# Designing a nanobody against a Spongiibacter DUF2490 domain-containing protein

Target sequence: MTFPWLSARGGKRCIVLCGALLLCPWHAYGKGFLDFNLYPYLDDVESDSVFTLNIGARLSERWSYFGFINFYNQPATAELSETNSYYTEQNLRRQLAAVPSLDLSVQHNMRTGEDNDRLRFGLRWRLNDSSWFRHLFAQLNLTYSLTLHALQIDDRDESVWQLEHSWRWSSPAVSERLYLAGFIDHTFNEDLPEGFPANPMVAELQLGWRLWQQWYAVAEYRLNQYRRQDVNNLALGVEYRVPF

Starting nanobody, the binder (both chains are numbered sequentially): QVQLQESGGGLVQAGGSLRLSCAASERDLDFYVIGWFRQGPGKEREFAAAIDLLFFDFYYADSVKGRFTISRDNDKNTVYLQMNSLKPDDTAVYYCAAADLSVPLDPRDPDDYKYWGQGTQVTVSS

Every structure and binding outcome here comes from prediction rather than measurement.

## Trial 1: Phe31Glu

Briefly, what does Phe31Glu do to the starting binder's predicted binding?

Result: It impairs it. The mutation replaces an aromatic ring in CDR1 with a negative charge. Neither version settles into a reliable pose, so contacts cannot explain the decline. The starting design remains the reference, the best so far.

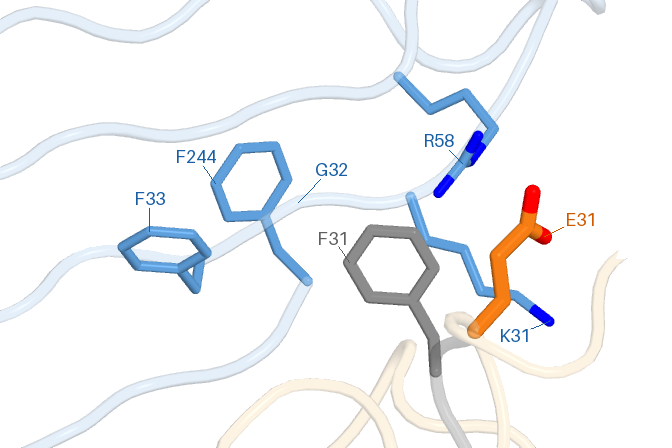
Binder Phe31Glu is shown with target Lys31, Phe33 and Arg58, with the old side chain gray, the new one orange and target residues blue. Throughout, dashed lines are the polar contacts of just the one model drawn; the text goes by what most predictions agree on, which may be fewer bonds.

## Trial 2: Asp57Glu

With Asp57Glu, is predicted binding increased, decreased or unchanged?

Result: Increased. With aspartate at this CDR2 position, the binder has no dependable pose. Glutamate forms salt bridges with target Arg168, Arg210 and Arg241, and a hydrogen bond to target Tyr216. The charge is the same, so the extra methylene probably lets the carboxylate reach the arginine cluster. This variant becomes the reference.

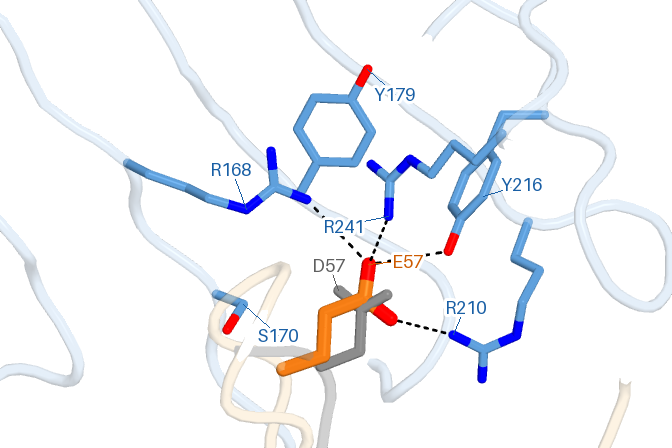
Binder Asp57Glu is shown with target Arg168, Arg210, Tyr216 and Arg241.

## Trial 3: Tyr32Asn

Is it true that Tyr32Asn would impair predicted recognition of the target?

Result: True, modelled recognition suffers. In the reference, Tyr32 of CDR1 hydrogen-bonds to target Lys31. With the shorter asparagine, the whole binder's placement becomes uncertain, which leaves no trustworthy contacts to show why. The reference keeps Tyr32.

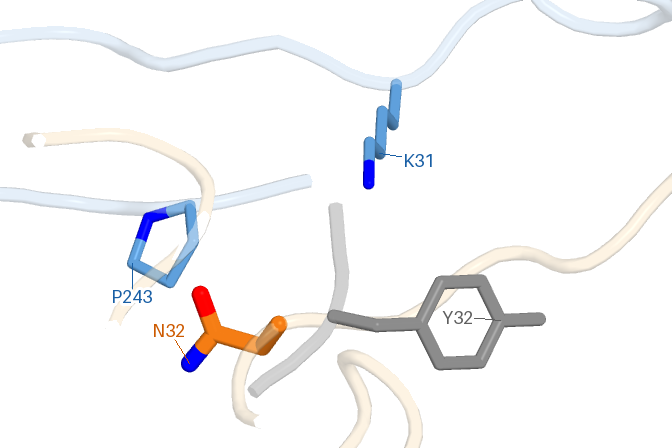
Binder Tyr32Asn is shown with target Lys31 and Pro243.

## Trial 4: Leu101Trp

After Leu101Trp, does predicted binding go down?

Result: No, it stays about level. Leucine and tryptophan at this CDR3 position both rest against target Pro243. Binder Val103 gains a contact with that proline, while binder Arg27 loses one with target Glu61. Leucine may already supply what this small hydrophobic patch can use. The mutation is not kept.

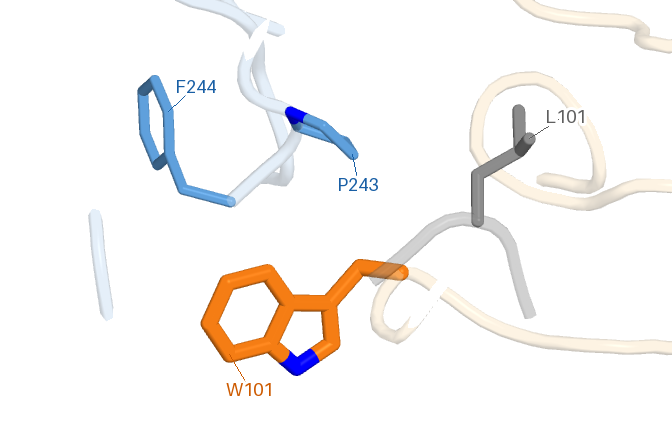
Binder Leu101Trp is shown with target Pro243 and Phe244.

## Trial 5: Asp28Tyr and Glu57Gln

Would Asp28Tyr with Glu57Gln be expected to bind any differently from the reference?

Result: Yes, more weakly in the prediction. In the reference, Asp28 of CDR1 forms a salt bridge with target Arg58, and Glu57 pairs with the three clustered arginines. The variant removes both charges and has no reliable pose. Lost electrostatic attraction is a likely cause, though this trial cannot divide the blame. Both mutations are dropped.

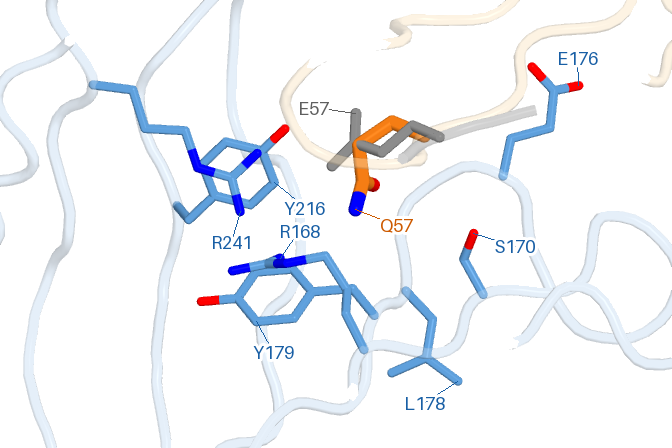
Binder Glu57Gln is shown with target Arg168, Tyr216 and Arg241.

## Trial 6: Glu57His and Tyr59Glu

Does combining Glu57His with Tyr59Glu weaken or strengthen the modelled association?

Result: It weakens it greatly in the model. Histidine removes the carboxylate facing the target's arginines, while glutamate removes the CDR2 tyrosine that lies against target Arg210 and hydrogen-bonds to it. No convincing pose remains. An acid two positions along apparently cannot stand in for Glu57, although the two mutations' effects cannot be separated. The reference stands.

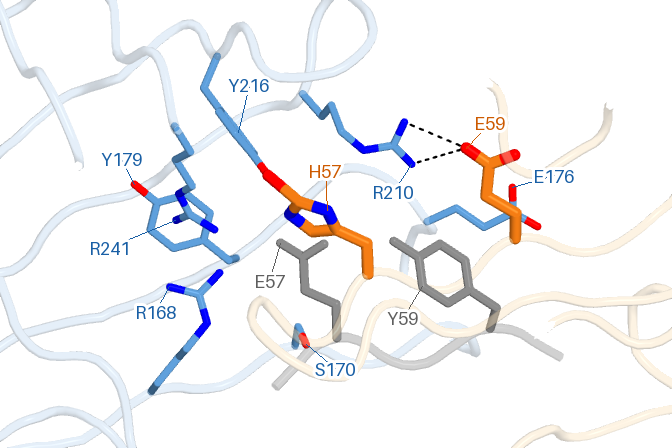
Binder Glu57His and Tyr59Glu are shown with target Arg168, Arg210, Tyr216 and Arg241.

## Trial 7: Ser102Arg

In brief, how does Ser102Arg affect predicted binding?

Result: It has essentially no effect. Ser102 of CDR3 only grazes target Pro243, whereas the longer arginine lies against both Pro243 and Phe244. Elsewhere, binder Arg27 loses contact with target Glu61, and binder Phe31 with target Arg58. These gains and losses may cancel. The reference retains serine.

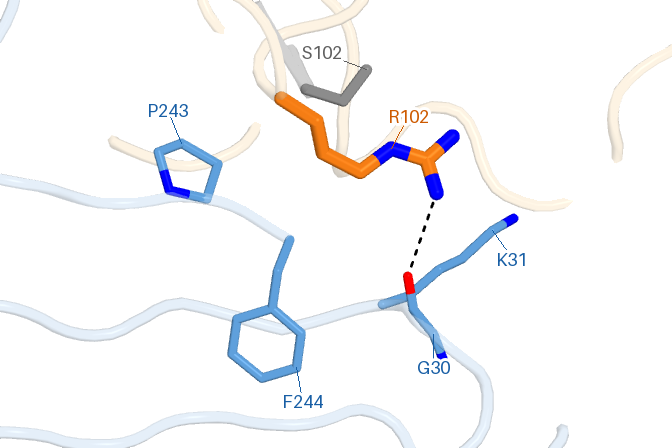
Binder Ser102Arg is shown with target Pro243 and Phe244.

## Trial 8: Phe55Trp

Should predicted binding after Phe55Trp be classed as increased, decreased or unchanged?

Result: Increased. Phe55 of CDR2 touches target Phe33 and Arg241 and makes a backbone hydrogen bond to target Arg168. Tryptophan loses that bond but packs against all three residues, plus target Asp35. Its broader ring probably covers this strand surface better, and aromatic faces suit arginine neighbours.

Binder Asp75 also gains contact with target Arg134, while binder Arg27 and Leu101 lose theirs with target Glu61 and Pro243, respectively. Trp55 joins Glu57 in the reference.

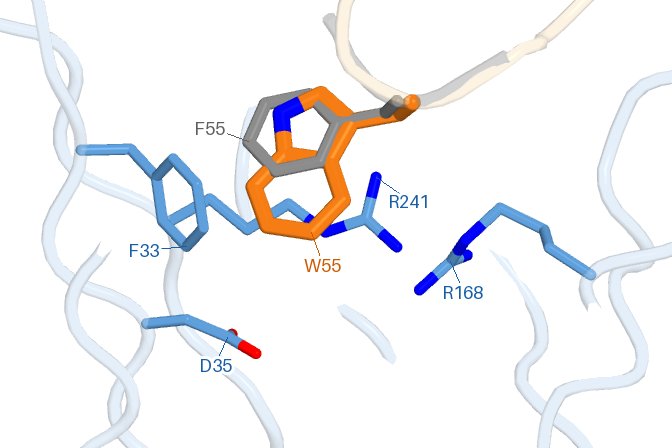
Binder Phe55Trp is shown with target Phe33, Asp35, Arg168 and Arg241.

## Trial 9: Leu54Asn

True or false: Leu54Asn would impair modelled recognition?

Result: True, and the predicted loss is large. Leu54 of CDR2 sits against target Phe33, which asparagine scarcely reaches. A polar amide is a poor substitute for a hydrocarbon side chain beside that ring, the likely reason for the decline. A new contact between binder Phe58 and target Ser170 does not compensate. Leu54 stays.

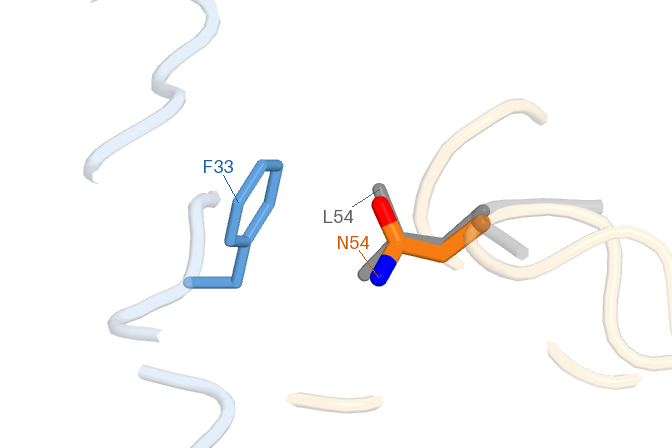
Binder Leu54Asn is shown with target Phe33.

## Trial 10: Pro104Leu

Does predicted binding fall after Pro104Leu?

Result: No, it rises instead. Pro104 of CDR3 touches target Pro243, yet its replacement makes no lasting target contact. Its neighbours engage instead: binder Leu101 regains target Pro243, and binder Ser102 meets target Phe244. Binder Asp75 loses its contact with target Arg134.

Removing proline's backbone constraint may let the loop settle better against the end of the target chain. Leu104 is carried into the reference.

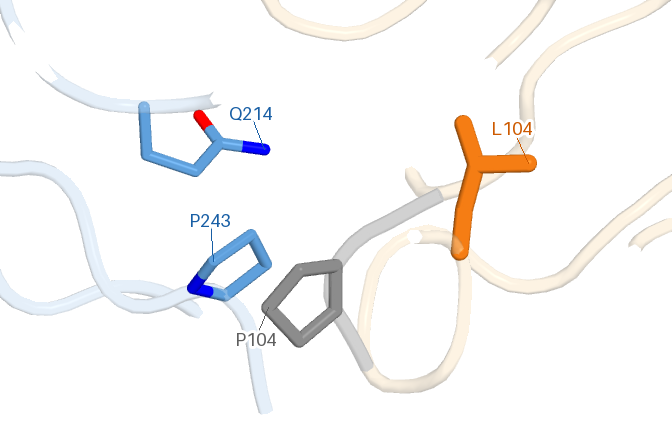
Binder Pro104Leu is shown with target Gln214 and Pro243.

## Trial 11: Phe56Asn and Lys114Glu

Would Phe56Asn with Lys114Glu change how the binder is predicted to hold the target?

Result: Yes, it is expected to bind more strongly. In CDR2, Asn56 keeps the backbone hydrogen bond to target Ser170 but gives up phenylalanine's contact with target Thr143. Position 114 in CDR3 has no persistent target contact with either residue. Binder Tyr32 now hydrogen-bonds to target Lys31 instead of just resting against it.

The charge reversal might suit this arginine-rich surface from a distance, but the contacts offer no clear explanation, and neither mutation is tested alone. Both enter the reference.

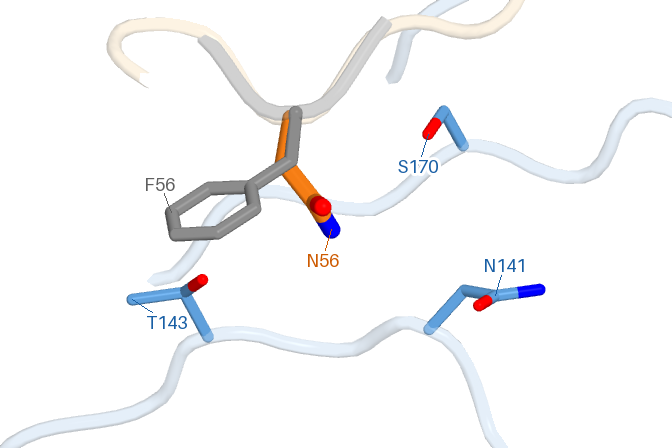
Binder Phe56Asn is shown with target Asn141, Thr143 and Ser170.

## Trial 12: Glu57Gln

Does Glu57Gln alone weaken or strengthen the predicted association?

Result: It weakens it. Glutamine has nearly the same shape as glutamate and hydrogen-bonds to target Arg210 and Tyr216, but the salt bridges to target Arg168, Arg210 and Arg241 are gone. This close comparison suggests that the charge matters as well as the reach. The reference keeps Glu57.

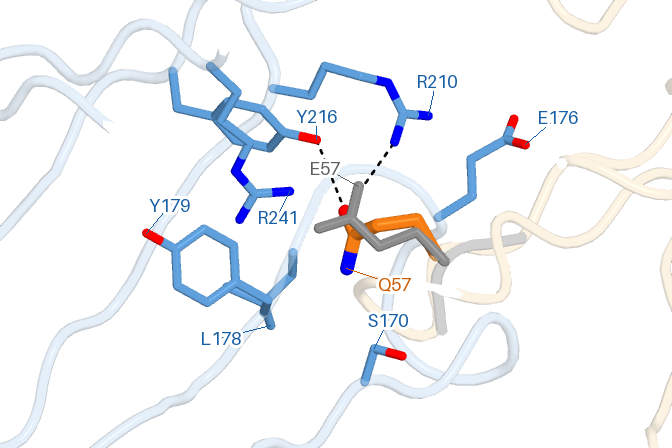
Binder Glu57Gln is shown with target Arg210, Tyr216 and Arg241.

## Trial 13: Phe31Asp

In short, what does Phe31Asp do to predicted binding?

Result: It impairs it severely. The binder's Phe31 lies across target Lys31, Gly32 and Arg58. Aspartate still touches the lysine and forms a salt bridge with the arginine, but loses the glycine. Binder Asp30 also loses its salt bridge to target Arg58, and binder Tyr32 its hydrogen bond to target Lys31.

The new ion pair thus seems only to displace an existing one, at the cost of the ring's packing. Glutamate also fared worse here in trial 1. Phe31 is retained.

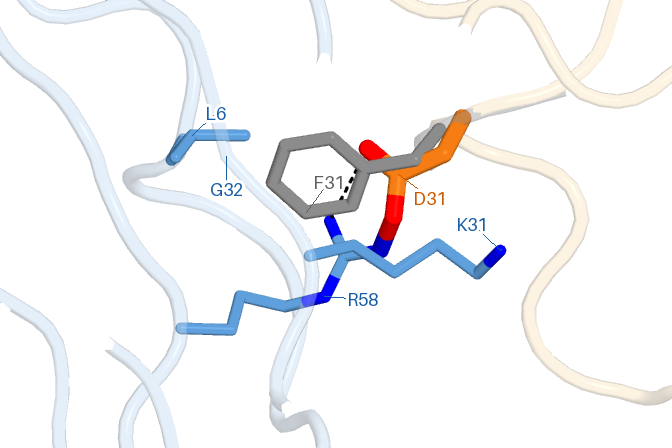
Binder Phe31Asp is shown with target Lys31, Gly32 and Arg58.

## Trial 14: Glu57Tyr

Is predicted binding increased, decreased or unchanged by Glu57Tyr?

Result: Decreased, by a wide margin. Tyrosine hydrogen-bonds to target Arg168 and Arg241 and presses against target Ser170, Tyr179 and Arg241, but it forfeits glutamate's salt bridges and its bond to target Tyr216. Binder Tyr59 gains a hydrogen bond to target Arg210, while binder Tyr32 loses its bond to target Lys31. Neutral contacts apparently cannot replace charge pairing in so positive a site. The reference is unchanged.

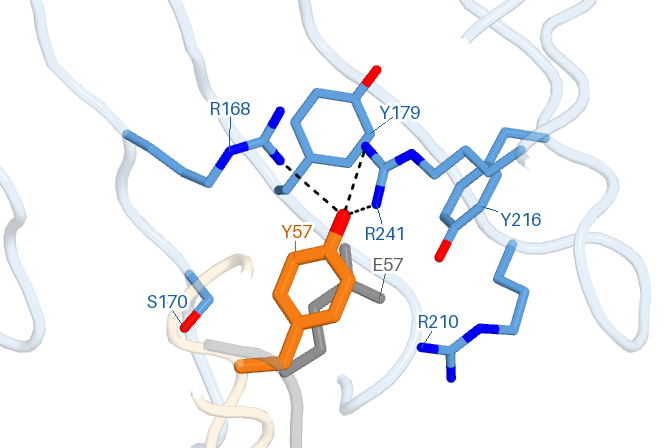
Binder Glu57Tyr is shown with target Arg168, Ser170, Tyr179 and Arg241.

## Trial 15: Tyr32Gln and Ser102Phe

Is it true that Tyr32Gln with Ser102Phe would impair predicted recognition?

Result: True, modelled recognition is much poorer. Gln32 only brushes target Lys31, where tyrosine makes a hydrogen bond. Phe102 keeps serine's contact with target Phe244 and adds target Pro243, and binder Trp55 gains a backbone hydrogen bond to target Arg168. These changes do not readily explain so large a drop, and either mutation could be responsible. Neither is adopted.

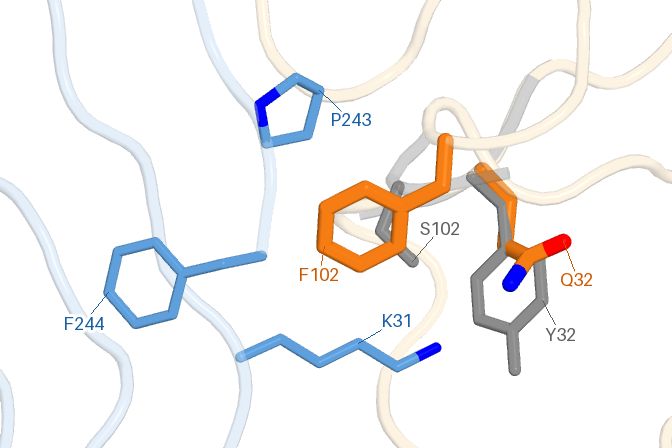
Binder Ser102Phe and Tyr32Gln are shown with target Lys31, Pro243 and Phe244.

## Trial 16: Tyr32Glu

Does Tyr32Glu bring predicted binding down?

Result: No, it holds roughly steady. The hydrogen bond to target Lys31 disappears, and glutamate makes no consistent contact in its place. That bond therefore seems dispensable in this reference, and its loss alone is an unlikely explanation for trials 3 and 15. A negative charge near the lysine may offer some compensation. The reference keeps tyrosine.

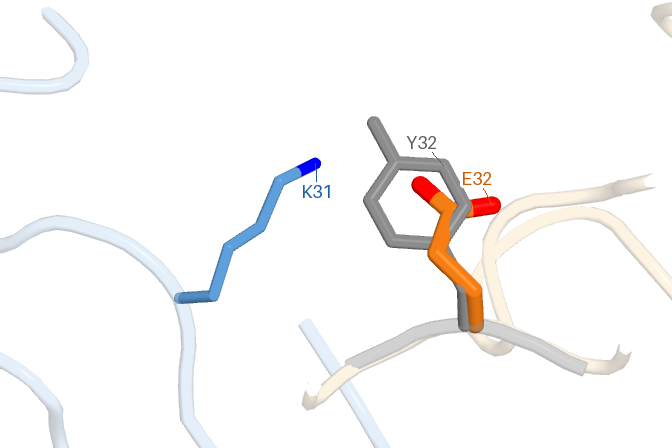
Binder Tyr32Glu is shown with target Lys31.

## Trial 17: Leu105Phe

Would Leu105Phe be expected to bind any differently from the reference?

Result: No, the prediction is essentially the same. Leu105 of CDR3 makes glancing contact with target Gln213, while phenylalanine rests against both Gln213 and Trp212. This spot may be too peripheral for the added packing to matter. The mutation is not carried forward.

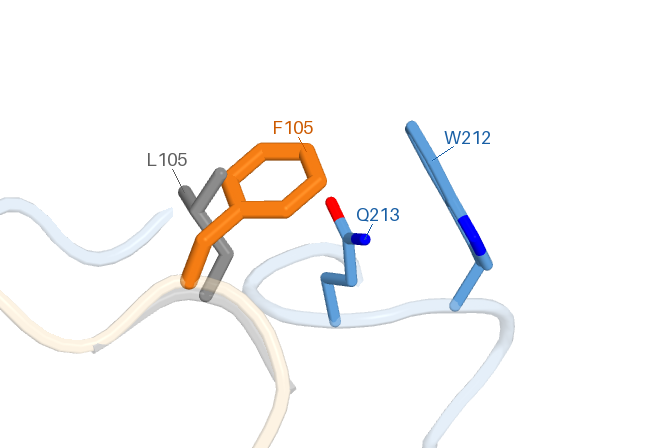
Binder Leu105Phe is shown with target Trp212 and Gln213.

## The final design

The best design overall is the reference from trial 11, carrying Phe55Trp, Phe56Asn, Asp57Glu, Pro104Leu and Lys114Glu. It is predicted to bind far better than the start, with a confidently modelled interface.

Final sequence: QVQLQESGGGLVQAGGSLRLSCAASERDLDFYVIGWFRQGPGKEREFAAAIDLLWNEFYYADSVKGRFTISRDNDKNTVYLQMNSLKPDDTAVYYCAAADLSVLLDPRDPDDYEYWGQGTQVTVSS

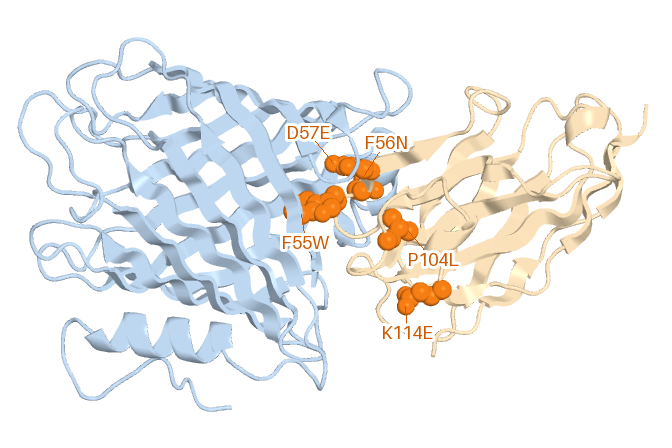
The final complex is shown with the target pale blue, the binder pale orange and the side chains that differ from the start as orange spheres.

## What does this target want from a binder?

The predictions favor a CDR2 that combines charge with hydrophobic packing. Binder position 57 does best as glutamate, long enough and suitably charged to engage target Arg168, Arg210 and Arg241. Leucine at 54 and tryptophan at 55 cover target Phe33, while position 56 bonds to target Ser170 through its backbone and seems not to need a ring.

In CDR1, the models favor phenylalanine at 31, alongside Asp28 and Asp30, which pair with target Arg58. In CDR3, Leu101 and Ser102 meet target Pro243 and Phe244, with leucine preferred over proline at 104. Further modelled salt bridges, not probed by mutation, join binder Asp100 to target Lys31, binder Lys65 and Arg108 to target Glu176, and binder Lys76 to target Asp129.

The predictions argue against a shorter or uncharged residue at binder position 57, an acid at 31, and asparagine at 54 or 32. Extra bulk at 101, 102 or 105 brings no predicted gain, even where it adds contacts.